Substitutions in an antibody Fv against a bacterial DUF5348 domain-containing protein

The starting design was an antibody Fv that sat across a patch of strands and loops on a bacterial DUF5348 domain-containing protein, with both chains making contact. All structures and binding outcomes here were predicted by a computer model, and none was measured.

Target sequence: MVKKVLQIGYEPERDRLTWDGWDIHCGQGLDVLLPDRLGGGTWRPVSFEYNSEGWYMPGCPGVSPVGLWARESKDG

Starting design: VH: QVQLVQSGGEVKKPGASVKVSCKASGYTSTDLSISWVRQAPGQGLEWMGWIDTDRRTIKYAQKVQGRVSMTIDTHTSTANMELRSLRSDDTAVYYCAKSIEFYRSSKSRRSSLVWGQGTTVTVSS VL: DVVMTQSPLSLPVTLGQPASISCRSSQSLLYSDGNTYLSWFQQRPGQSPRRLIYKLSNRESGVPDRFSGSGSGTDFTLKISRVEAEDVGVYYCMQTLQLPHTFGGGTKVEIK

Folding the sequences together gives this model.
């Protein structure tokens, strides 16, 4: 009953974010671990979208999803 | 299991347009990504571009930029490639291709690439 | 654009003997994820291309284990350990690290 915590990947060949061996599609969500002001991290629920500059997370300007630690969204 | 079936061959005059269709079957997702590649007679393979409905993106090779349009009808799972202002050097076999990803675990992911049968386009005066 | 150069252009082979095809890229195909984005394709006479190898050395499902890919960031080799009659055709390398994706010029394999 341990939730997976894995890094978000990227496949340049297909221009595709991946997580846990699955493709990430627009509108899908995960919790990601982001830095906080206390020197640690905070889990934040995010979704993934795509625009002219590539993959991004709405509400997280300037933060690349690639390489972030992620887990399945809370409660589902 | 996944099959790509393309429209039949066509003969066109210079300056005309051609539309090549590519229907995917055995595929259940509404997210469809199709690549297009062509091969002139006796020549090698040339990437033309790709279209992705999930990301809503289209990328064209610069050599055909401005003359090509790629679309996908997700209801019929059919991709179309239209090439306008045809020249004799557009004579080629046109292929669609699709990557199929098989997920078994994060370390057991497998990939397969499926090709259509090809569509011969002949441009002659 | 990344230029892909294959050699030889034509490769006559003897059944049951090994064969080797070379491909060179104008830039490294190694990505920061540790993968090398180089694929090999086979096109039998009168057929569509089919992918044999992806990401340098991974065999596509259904491809016989007599085919293997290897290389470095810019120099690549496809090997056939024991050529069979069905291996006749043209072989292409392809880079998929950068757009546009680009192919080598091809190597025609034929039986002596």
């Amino acid at each position: 009953m341990v939730k997976k915590v894995l890094q978000i990947g990227y496949e340049p060949e297909r221009d595709r974010l991946t997580w846990d061996g699955w493709d990430i599609h627009c509108g899908q969500g995960l919790d990601v671990l982001l830095p906080d002001r206390l020197g640690g991290g905070t889990w934040r629920p995010v979704s993934f979208e795509y625009n002219s500059e590539g993959w991004y997370m709405p509400g997280c300007p300037g933060v690349s999803p690639v390489g972030l630690w992620a887990r399945e969204s809370k409660d589902g | 299991q996944v099959q790509l079936v393309q429209s039949g061959g066509e003969v066109k005059k210079p300056g005309a347009s051609v539309k090549v269709s590519c229907k995917a079957s055995g595929y259940t997702s509404t997210d469809l990504s199709i690549s297009w590649v062509r091969q002139a007679p006796g020549q090698g393979l040339e990437w033309m571009g790709w279209i992705d409905t999930d990301r809503r993106t289209i990328k064209y090779a610069q050599k055909v930029q401005g003359r090509v349009s790629m679309t996908i009808d997700t209801h019929t799972s059919t991709a179309n490639m239209e090439l306008r202002s045809l020249r004799s050097d557009d004579t080629a076999v046109y292929y669609c291709a699709k990557s199929i990803e098989f997920y078994r675990s994060s370390k057991s992911r497998r990939s397969s690439l499926v090709w259509g049968q090809g569509t011969t386009v002949t441009v002659s005066s | 654009d990344v230029v892909m150069t294959q050699s030889p252009l034509s490769l006559p082979v003897t059944l049951g003997q090994p064969a080797s095809i070379s491909c060179r890229s104008s830039q490294s195909l190694l990505y920061s994820d540790g993968n090398t984005y180089l694929s090999w394709f086979q096109q039998r006479p009168g057929q569509s291309p089919r992918r044999l190898i992806y990401k340098l050395s991974n065999r596509e499902s259904g491809v016989p284990d007599r085919f293997s890919g290897s290389g470095s960031g810019t120099d690549f080799t496809l090997k056939i350990s024991r050529v069979e009659a069905e291996d006749v055709g043209v072989y292409y390398c392809m880079q998929t690290l950068q757009l546009p994706h680009t192919f080598g010029g091809g190597t025609k394999v034929e039986i002596k």

Residues are numbered sequentially along each chain, not by an antibody scheme. The light chain covered target Tyr10 to Glu13, with light-chain Tyr31 and Tyr37 both against target Pro12, and light-chain Lys55 and Arg51 forming salt bridges with target Glu11 and Glu13, respectively. Heavy-chain Asp52 and Asp54 paired with target Arg16, heavy-chain Asp31 hydrogen-bonded to target His25, and CDR-H3 reached target Arg14, Asp20, Trp22 and Asp23.

Changing light-chain tyrosine 31 to valine made the modelled interaction much weaker than in the starting design. In CDR-L1, the tyrosine had rested against target Tyr10 and Pro12, ring-shaped residues that suit an aromatic partner. Valine was probably too short to cover them, although the mutant could not be placed reliably enough to read its contacts.

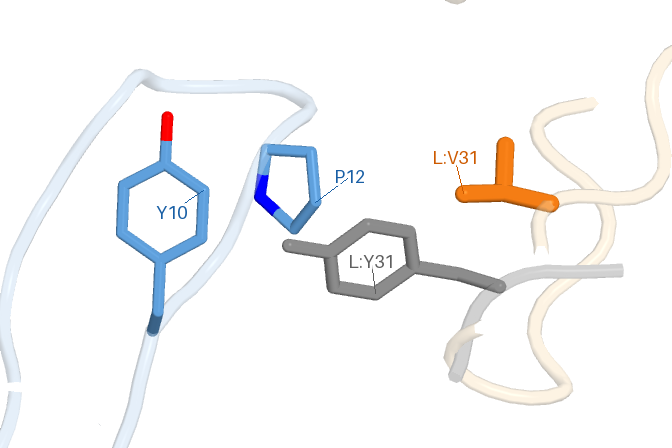
Light-chain tyrosine 31 (gray) to valine (orange), with target Tyr10 and Pro12 in blue. Throughout, dashed lines are the polar contacts of just the one model drawn; a bond that most other predictions lack is treated as absent in the text.

Substituting light-chain tyrosine 37 to threonine was also predicted to impair binding severely. This CDR-L1 tyrosine had lain against target Pro12 and Glu13. No dependable bound structure emerged for the mutant, so the loss of a broad ring surface was only a plausible explanation. The starting design remained the best so far.

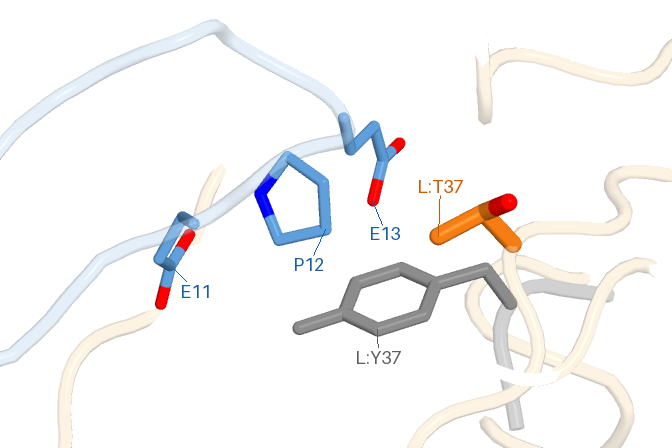
Light-chain tyrosine 37 to threonine, with target Glu11, Pro12 and Glu13.

The mutant taking heavy-chain serine 106 to glycine was superior to the starting design by the score. The serine, in CDR-H3, had touched target Asp20, whereas glycine made no consistent contact, so the contacts did not explain the gain. Glycine may have let the loop adopt a more favorable backbone shape. The substitution was carried forward.

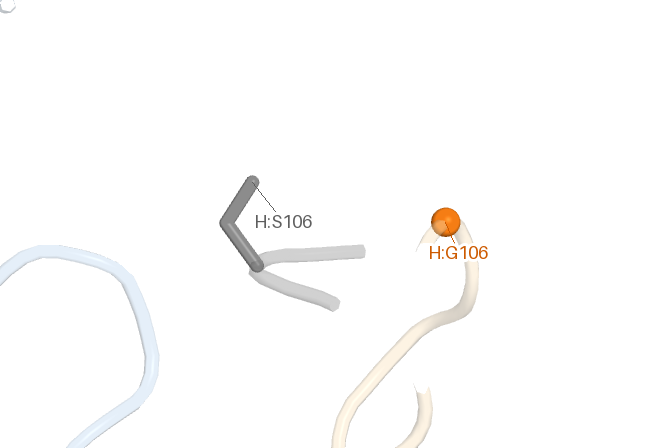
Heavy-chain serine 106 to glycine, with the earlier binder overlaid on the new pose.

With heavy-chain aspartate 54 changed to asparagine, the modelled interaction became far weaker than in the best design so far. The CDR-H2 aspartate had formed a salt bridge with target Arg16 and hydrogen bonds to target His25 and the Cys26 backbone. Asparagine still touched Arg16 and bonded to His25, but lost the salt bridge and the Cys26 contacts. Because the two side chains are nearly the same size, this pointed to a need for the carboxylate. A new bridge from heavy-chain Asp31 to target Arg16 did not make up the loss.

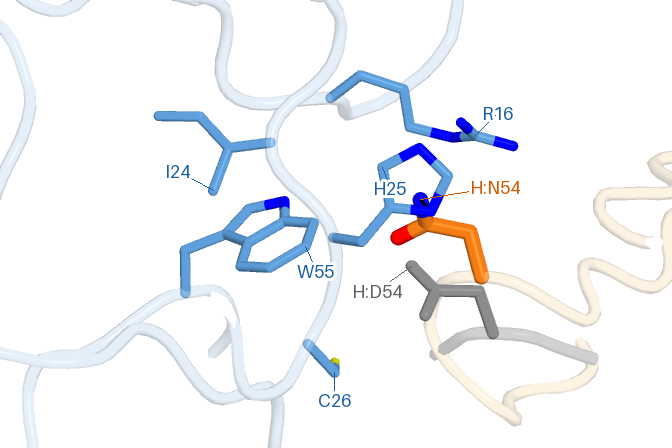
Heavy-chain aspartate 54 to asparagine, with target Arg16, His25 and Cys26.

Two heavy-chain substitutions together, tryptophan 50 to tyrosine and aspartate 54 to glutamate, were predicted to impair binding. The tryptophan had spanned target Glu13, Arg14 and Asp15, while the smaller tyrosine only grazed Asp15. Glutamate kept the aspartate's contacts, but heavy-chain Asp52 and Arg55 lost their salt bridges to target Arg16 and Asp15, respectively. Either substitution could have unsettled CDR-H2.

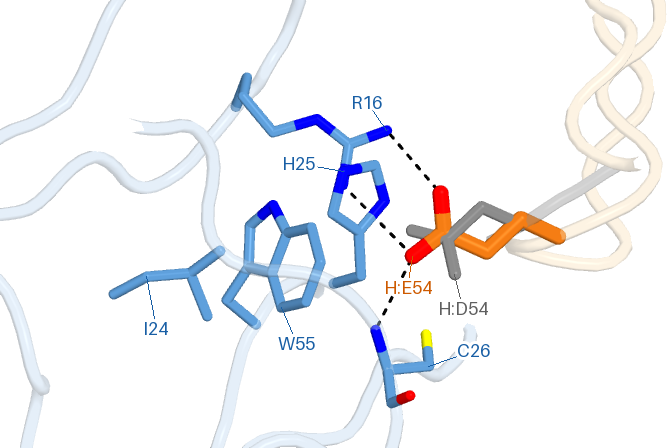
Heavy-chain aspartate 54 to glutamate in the double mutant, with target Arg16, His25 and Cys26.

On its own, heavy-chain aspartate 54 to glutamate was likewise inferior to the best design so far by the score. The salt bridge and hydrogen bonds survived, but heavy-chain Trp50 lost its packing against target Glu13, as did heavy-chain Arg55 against target Asp15. Keeping the charge apparently limited the damage, while the extra methylene group may have displaced the neighbors.

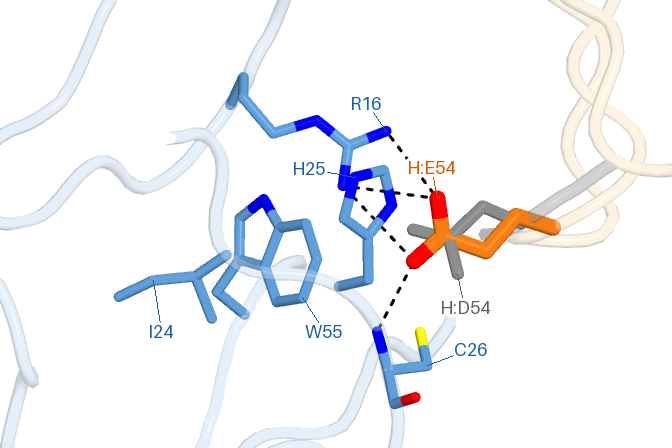
Heavy-chain aspartate 54 to glutamate, with target Arg16, His25 and Cys26.

Light-chain tyrosine 37 to phenylalanine weakened the modelled interaction. The ring still lay on target Pro12 and Glu13 and also touched Glu11, so its contacts offered no clear cause. The penalty was milder than with threonine, suggesting that the ring did part of the work and the hydroxyl contributed too.

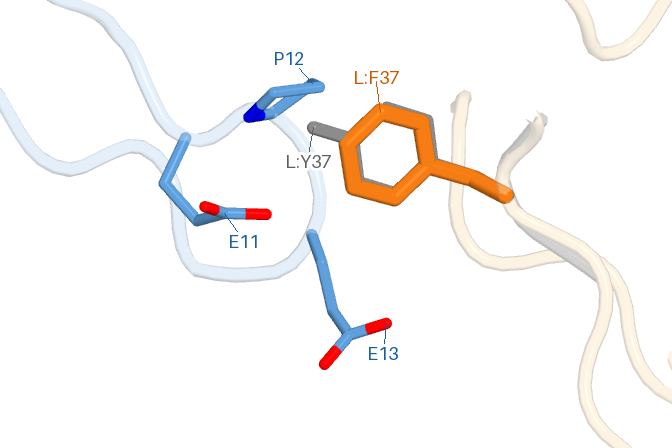
Light-chain tyrosine 37 to phenylalanine, with target Glu11, Pro12 and Glu13.

Changing heavy-chain isoleucine 100 to proline was predicted to improve binding. The isoleucine had made no lasting contact, and proline only brushed target Arg14. Further along CDR-H3, however, heavy-chain Phe102 now leaned on Arg14 and used its backbone to hydrogen-bond with target Asp23. Proline restricts the backbone and may have held the loop in a shape suited to this pairing. Heavy-chain Asp54 lost its hydrogen bond to target His25, and heavy-chain Trp50 its contact with target Glu13, but the mutant became the best design so far.

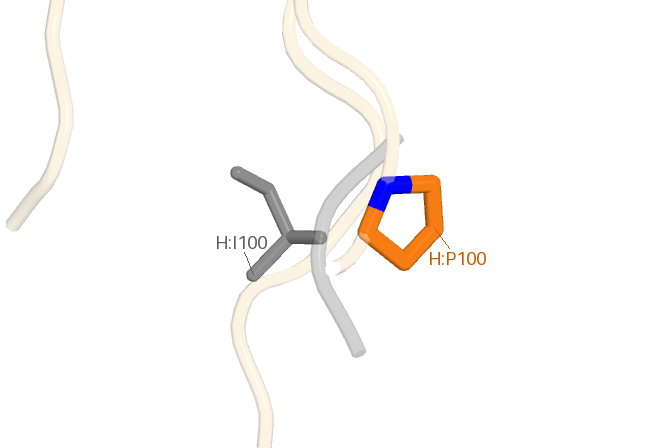
Heavy-chain isoleucine 100 to proline in close-up.

Combining heavy-chain aspartate 54 to arginine with light-chain tyrosine 37 to tryptophan made the modelled interaction much weaker. Arginine touched only target His25, giving up the Arg16 salt bridge and the Cys26 backbone bond, and heavy-chain Asp31 lost its hold on His25. Tryptophan covered the same target residues as the tyrosine. Putting a positive charge where an acid had paired with Arg16 seemed the likelier cause, though the two effects were not separated.

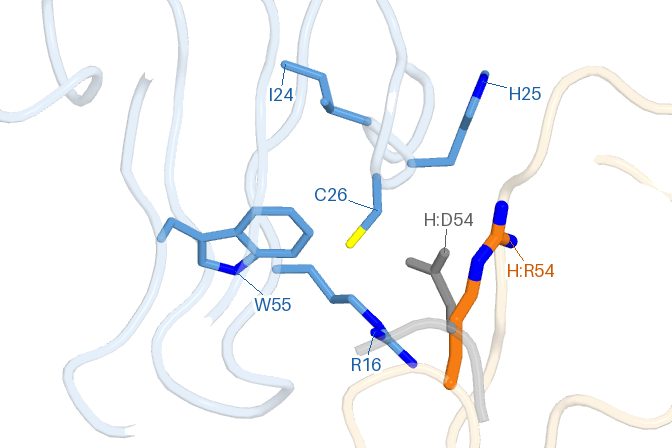
Heavy-chain aspartate 54 to arginine, with target Arg16, His25 and Cys26.

Heavy-chain aspartate 54 to leucine was far inferior by the score. Leucine lay against target Arg16 and His25, but its hydrocarbon side chain could supply neither the salt bridge nor the bond to the target Cys26 backbone. Heavy-chain Asp31 again came away from His25. Packing alone appeared insufficient at this polar site.

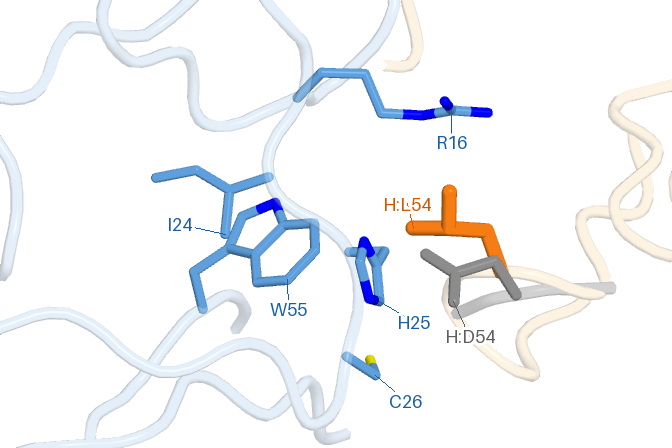
Heavy-chain aspartate 54 to leucine, with target Arg16, His25 and Cys26.

With two light-chain substitutions, aspartate 33 to asparagine and threonine 96 to valine, the modelled interaction got stronger. In CDR-L1, the aspartate had skimmed target Tyr10, and asparagine lightly touched Pro12 as well. In CDR-L3, valine stayed against target Glu13 without the threonine's hydrogen bond. Among other shifts, light-chain Tyr37 gained a hydrogen bond to target Glu11, while heavy-chain Phe102 lost one to target Asp23. Removing a negative charge near an acidic stretch of the target may have helped, but neither substitution could be credited alone. Both were carried forward.

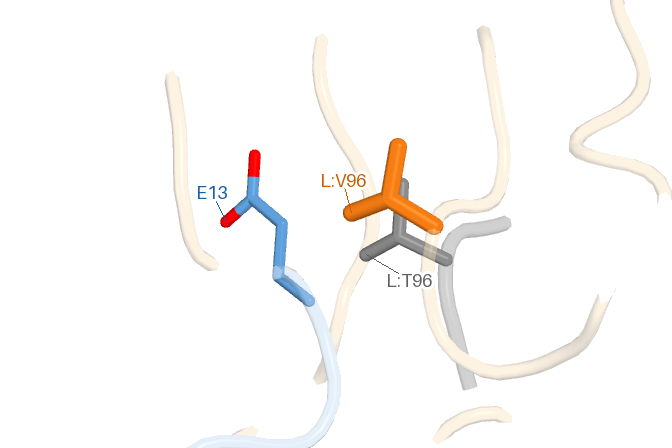
Light-chain threonine 96 to valine, with target Glu13.

Heavy-chain phenylalanine 102 to tyrosine left predicted binding about level with the best design so far. Either ring sat against target Arg14, Trp22 and Asp23, and the backbone hydrogen bond with Asp23 persisted. The added hydroxyl seemed to find no useful partner, and phenylalanine was retained.

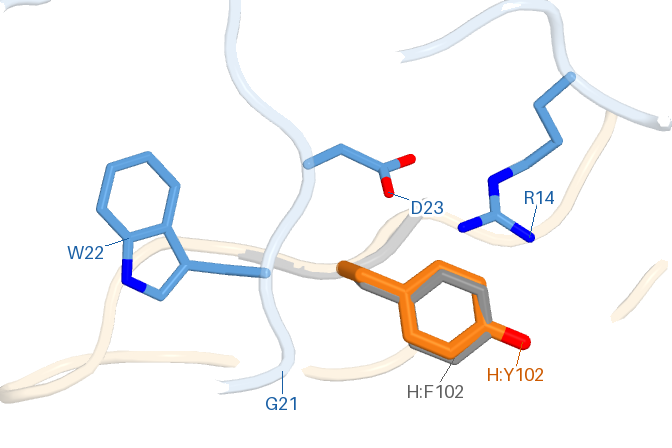
Heavy-chain phenylalanine 102 to tyrosine, with target Arg14, Gly21, Trp22 and Asp23.

The mutant with heavy-chain serine 99 changed to proline was roughly equivalent by the score. Serine had no regular contact with the target, and proline came only just within reach of target Arg14. With heavy-chain Pro100 already next door, further stiffening of CDR-H3 perhaps had little to offer. The substitution was not kept.

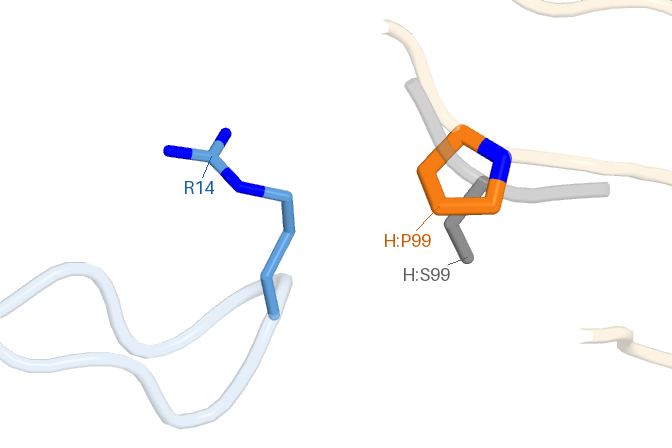
Heavy-chain serine 99 to proline, with target Arg14.

Pairing heavy-chain aspartate 31 to threonine with light-chain valine 96 to asparagine was predicted to impair binding. In CDR-H1, threonine lost the aspartate's hydrogen bond to target His25 and scarcely reached it. The asparagine added a hydrogen bond to target Glu13, but light-chain Arg51 lost its salt bridge to that residue. These losses may have outweighed new hydrogen bonds from heavy-chain Asp54 and Arg55, though each substitution's share remained unknown.

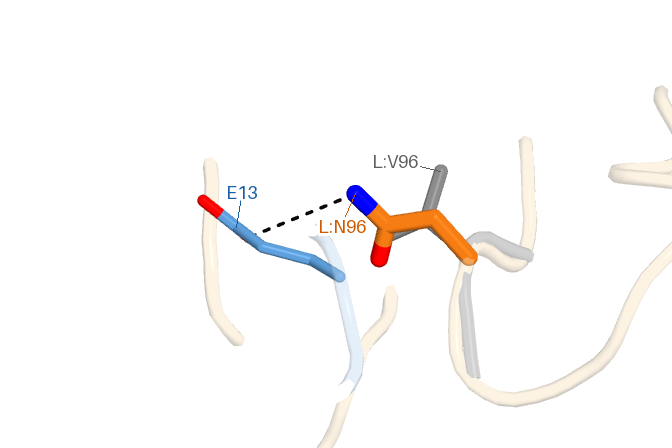
Light-chain valine 96 to asparagine, with target Glu13.

Changing heavy-chain arginine 55 to leucine made little difference to the modelled interaction. The CDR-H2 arginine had formed a salt bridge with target Asp15, but also sat near the like charge of target Arg16. Leucine removed both attraction and repulsion while still resting on target Arg16, Tyr50 and Trp55, so the effects may have cancelled. Arginine stayed in the design.

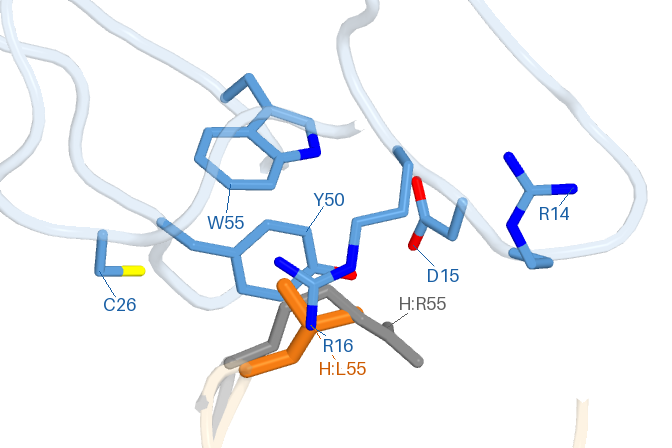
Heavy-chain arginine 55 to leucine, with target Asp15, Arg16, Tyr50 and Trp55.

Heavy-chain arginine 55 to leucine together with light-chain leucine 99 to phenylalanine also left predicted binding essentially unchanged. The heavy-chain leucine again lacked the salt bridge, though this time it touched target Asp15. In CDR-L3, where the original leucine had made no steady contact, phenylalanine grazed target Pro12 and Glu13, and light-chain His101 gained a contact with Glu13. These additions were presumably too marginal to matter, and neither substitution was adopted.

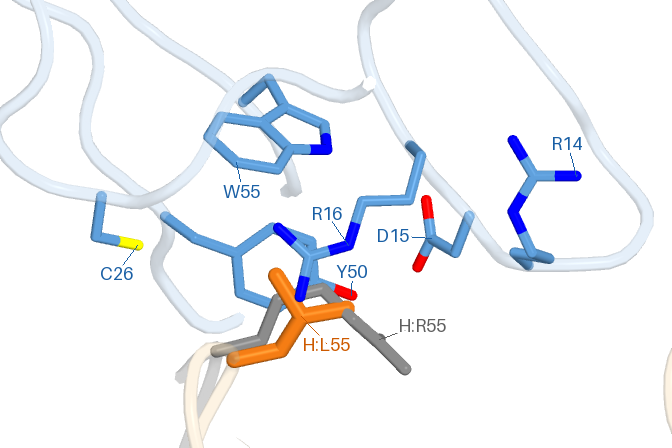
Heavy-chain arginine 55 to leucine in the double mutant, with target Asp15, Arg16, Tyr50 and Trp55.

Heavy-chain glutamate 101 to glutamine was on a par with the best design so far by the score. This CDR-H3 glutamate had paired with target Arg14 in the starting design but no longer held any consistent contact, which may explain why its charge was dispensable. Glutamine only brushed target Asp23, and a new salt bridge between heavy-chain Arg104 and target Asp20 brought no net gain. Glutamate was retained.

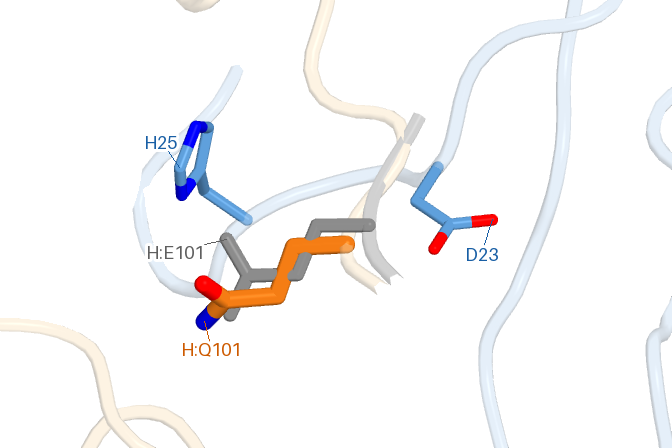
Heavy-chain glutamate 101 to glutamine, with target Asp23 and His25.

The best design overall combined heavy-chain isoleucine 100 to proline and serine 106 to glycine with light-chain aspartate 33 to asparagine and threonine 96 to valine. Its modelled interaction was far stronger than the starting design's, and its interface was predicted with confidence.

Final design: VH: QVQLVQSGGEVKKPGASVKVSCKASGYTSTDLSISWVRQAPGQGLEWMGWIDTDRRTIKYAQKVQGRVSMTIDTHTSTANMELRSLRSDDTAVYYCAKSPEFYRSGKSRRSSLVWGQGTTVTVSS VL: DVVMTQSPLSLPVTLGQPASISCRSSQSLLYSNGNTYLSWFQQRPGQSPRRLIYKLSNRESGVPDRFSGSGSGTDFTLKISRVEAEDVGVYYCMQVLQLPHTFGGGTKVEIK

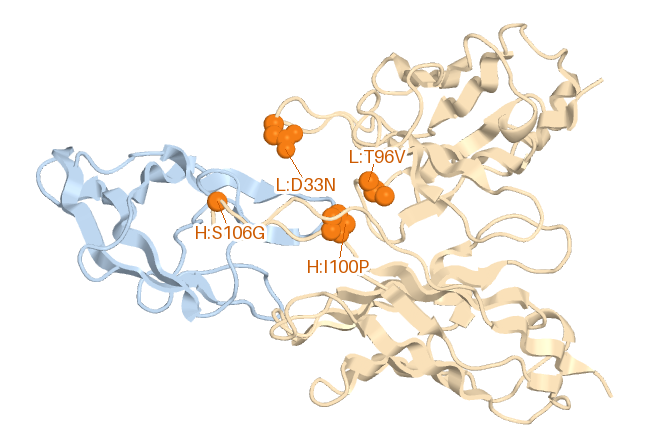
The whole final complex, with the target in pale blue, the binder in pale orange and the side chains that differ from the start as orange spheres.

Against this target, the predictions favored a short acid at heavy-chain position 54, meeting target Arg16 and the Cys26 backbone, and tyrosines at light-chain positions 31 and 37, around target Pro12. Alongside these anchors, the best design kept heavy-chain Asp31 on target His25, heavy-chain Trp50 on target Arg14, heavy-chain Asp52 on target Arg16, and light-chain Lys55 and Arg51 on target Glu11 and Glu13. In CDR-H3 they favored Pro100 and Gly106, probably for loop shape, with either phenylalanine or tyrosine at position 102 against target Arg14, Trp22 and Asp23. Light-chain Asn33 and Val96 were favored as a pair, while heavy-chain positions 55 and 101 did not need their charges. The changes to avoid, by these predictions, were lengthening, neutralizing or reversing the acid at heavy-chain position 54, removing the hydroxyl of light-chain Tyr37, and replacing either light-chain anchor tyrosine with a small side chain.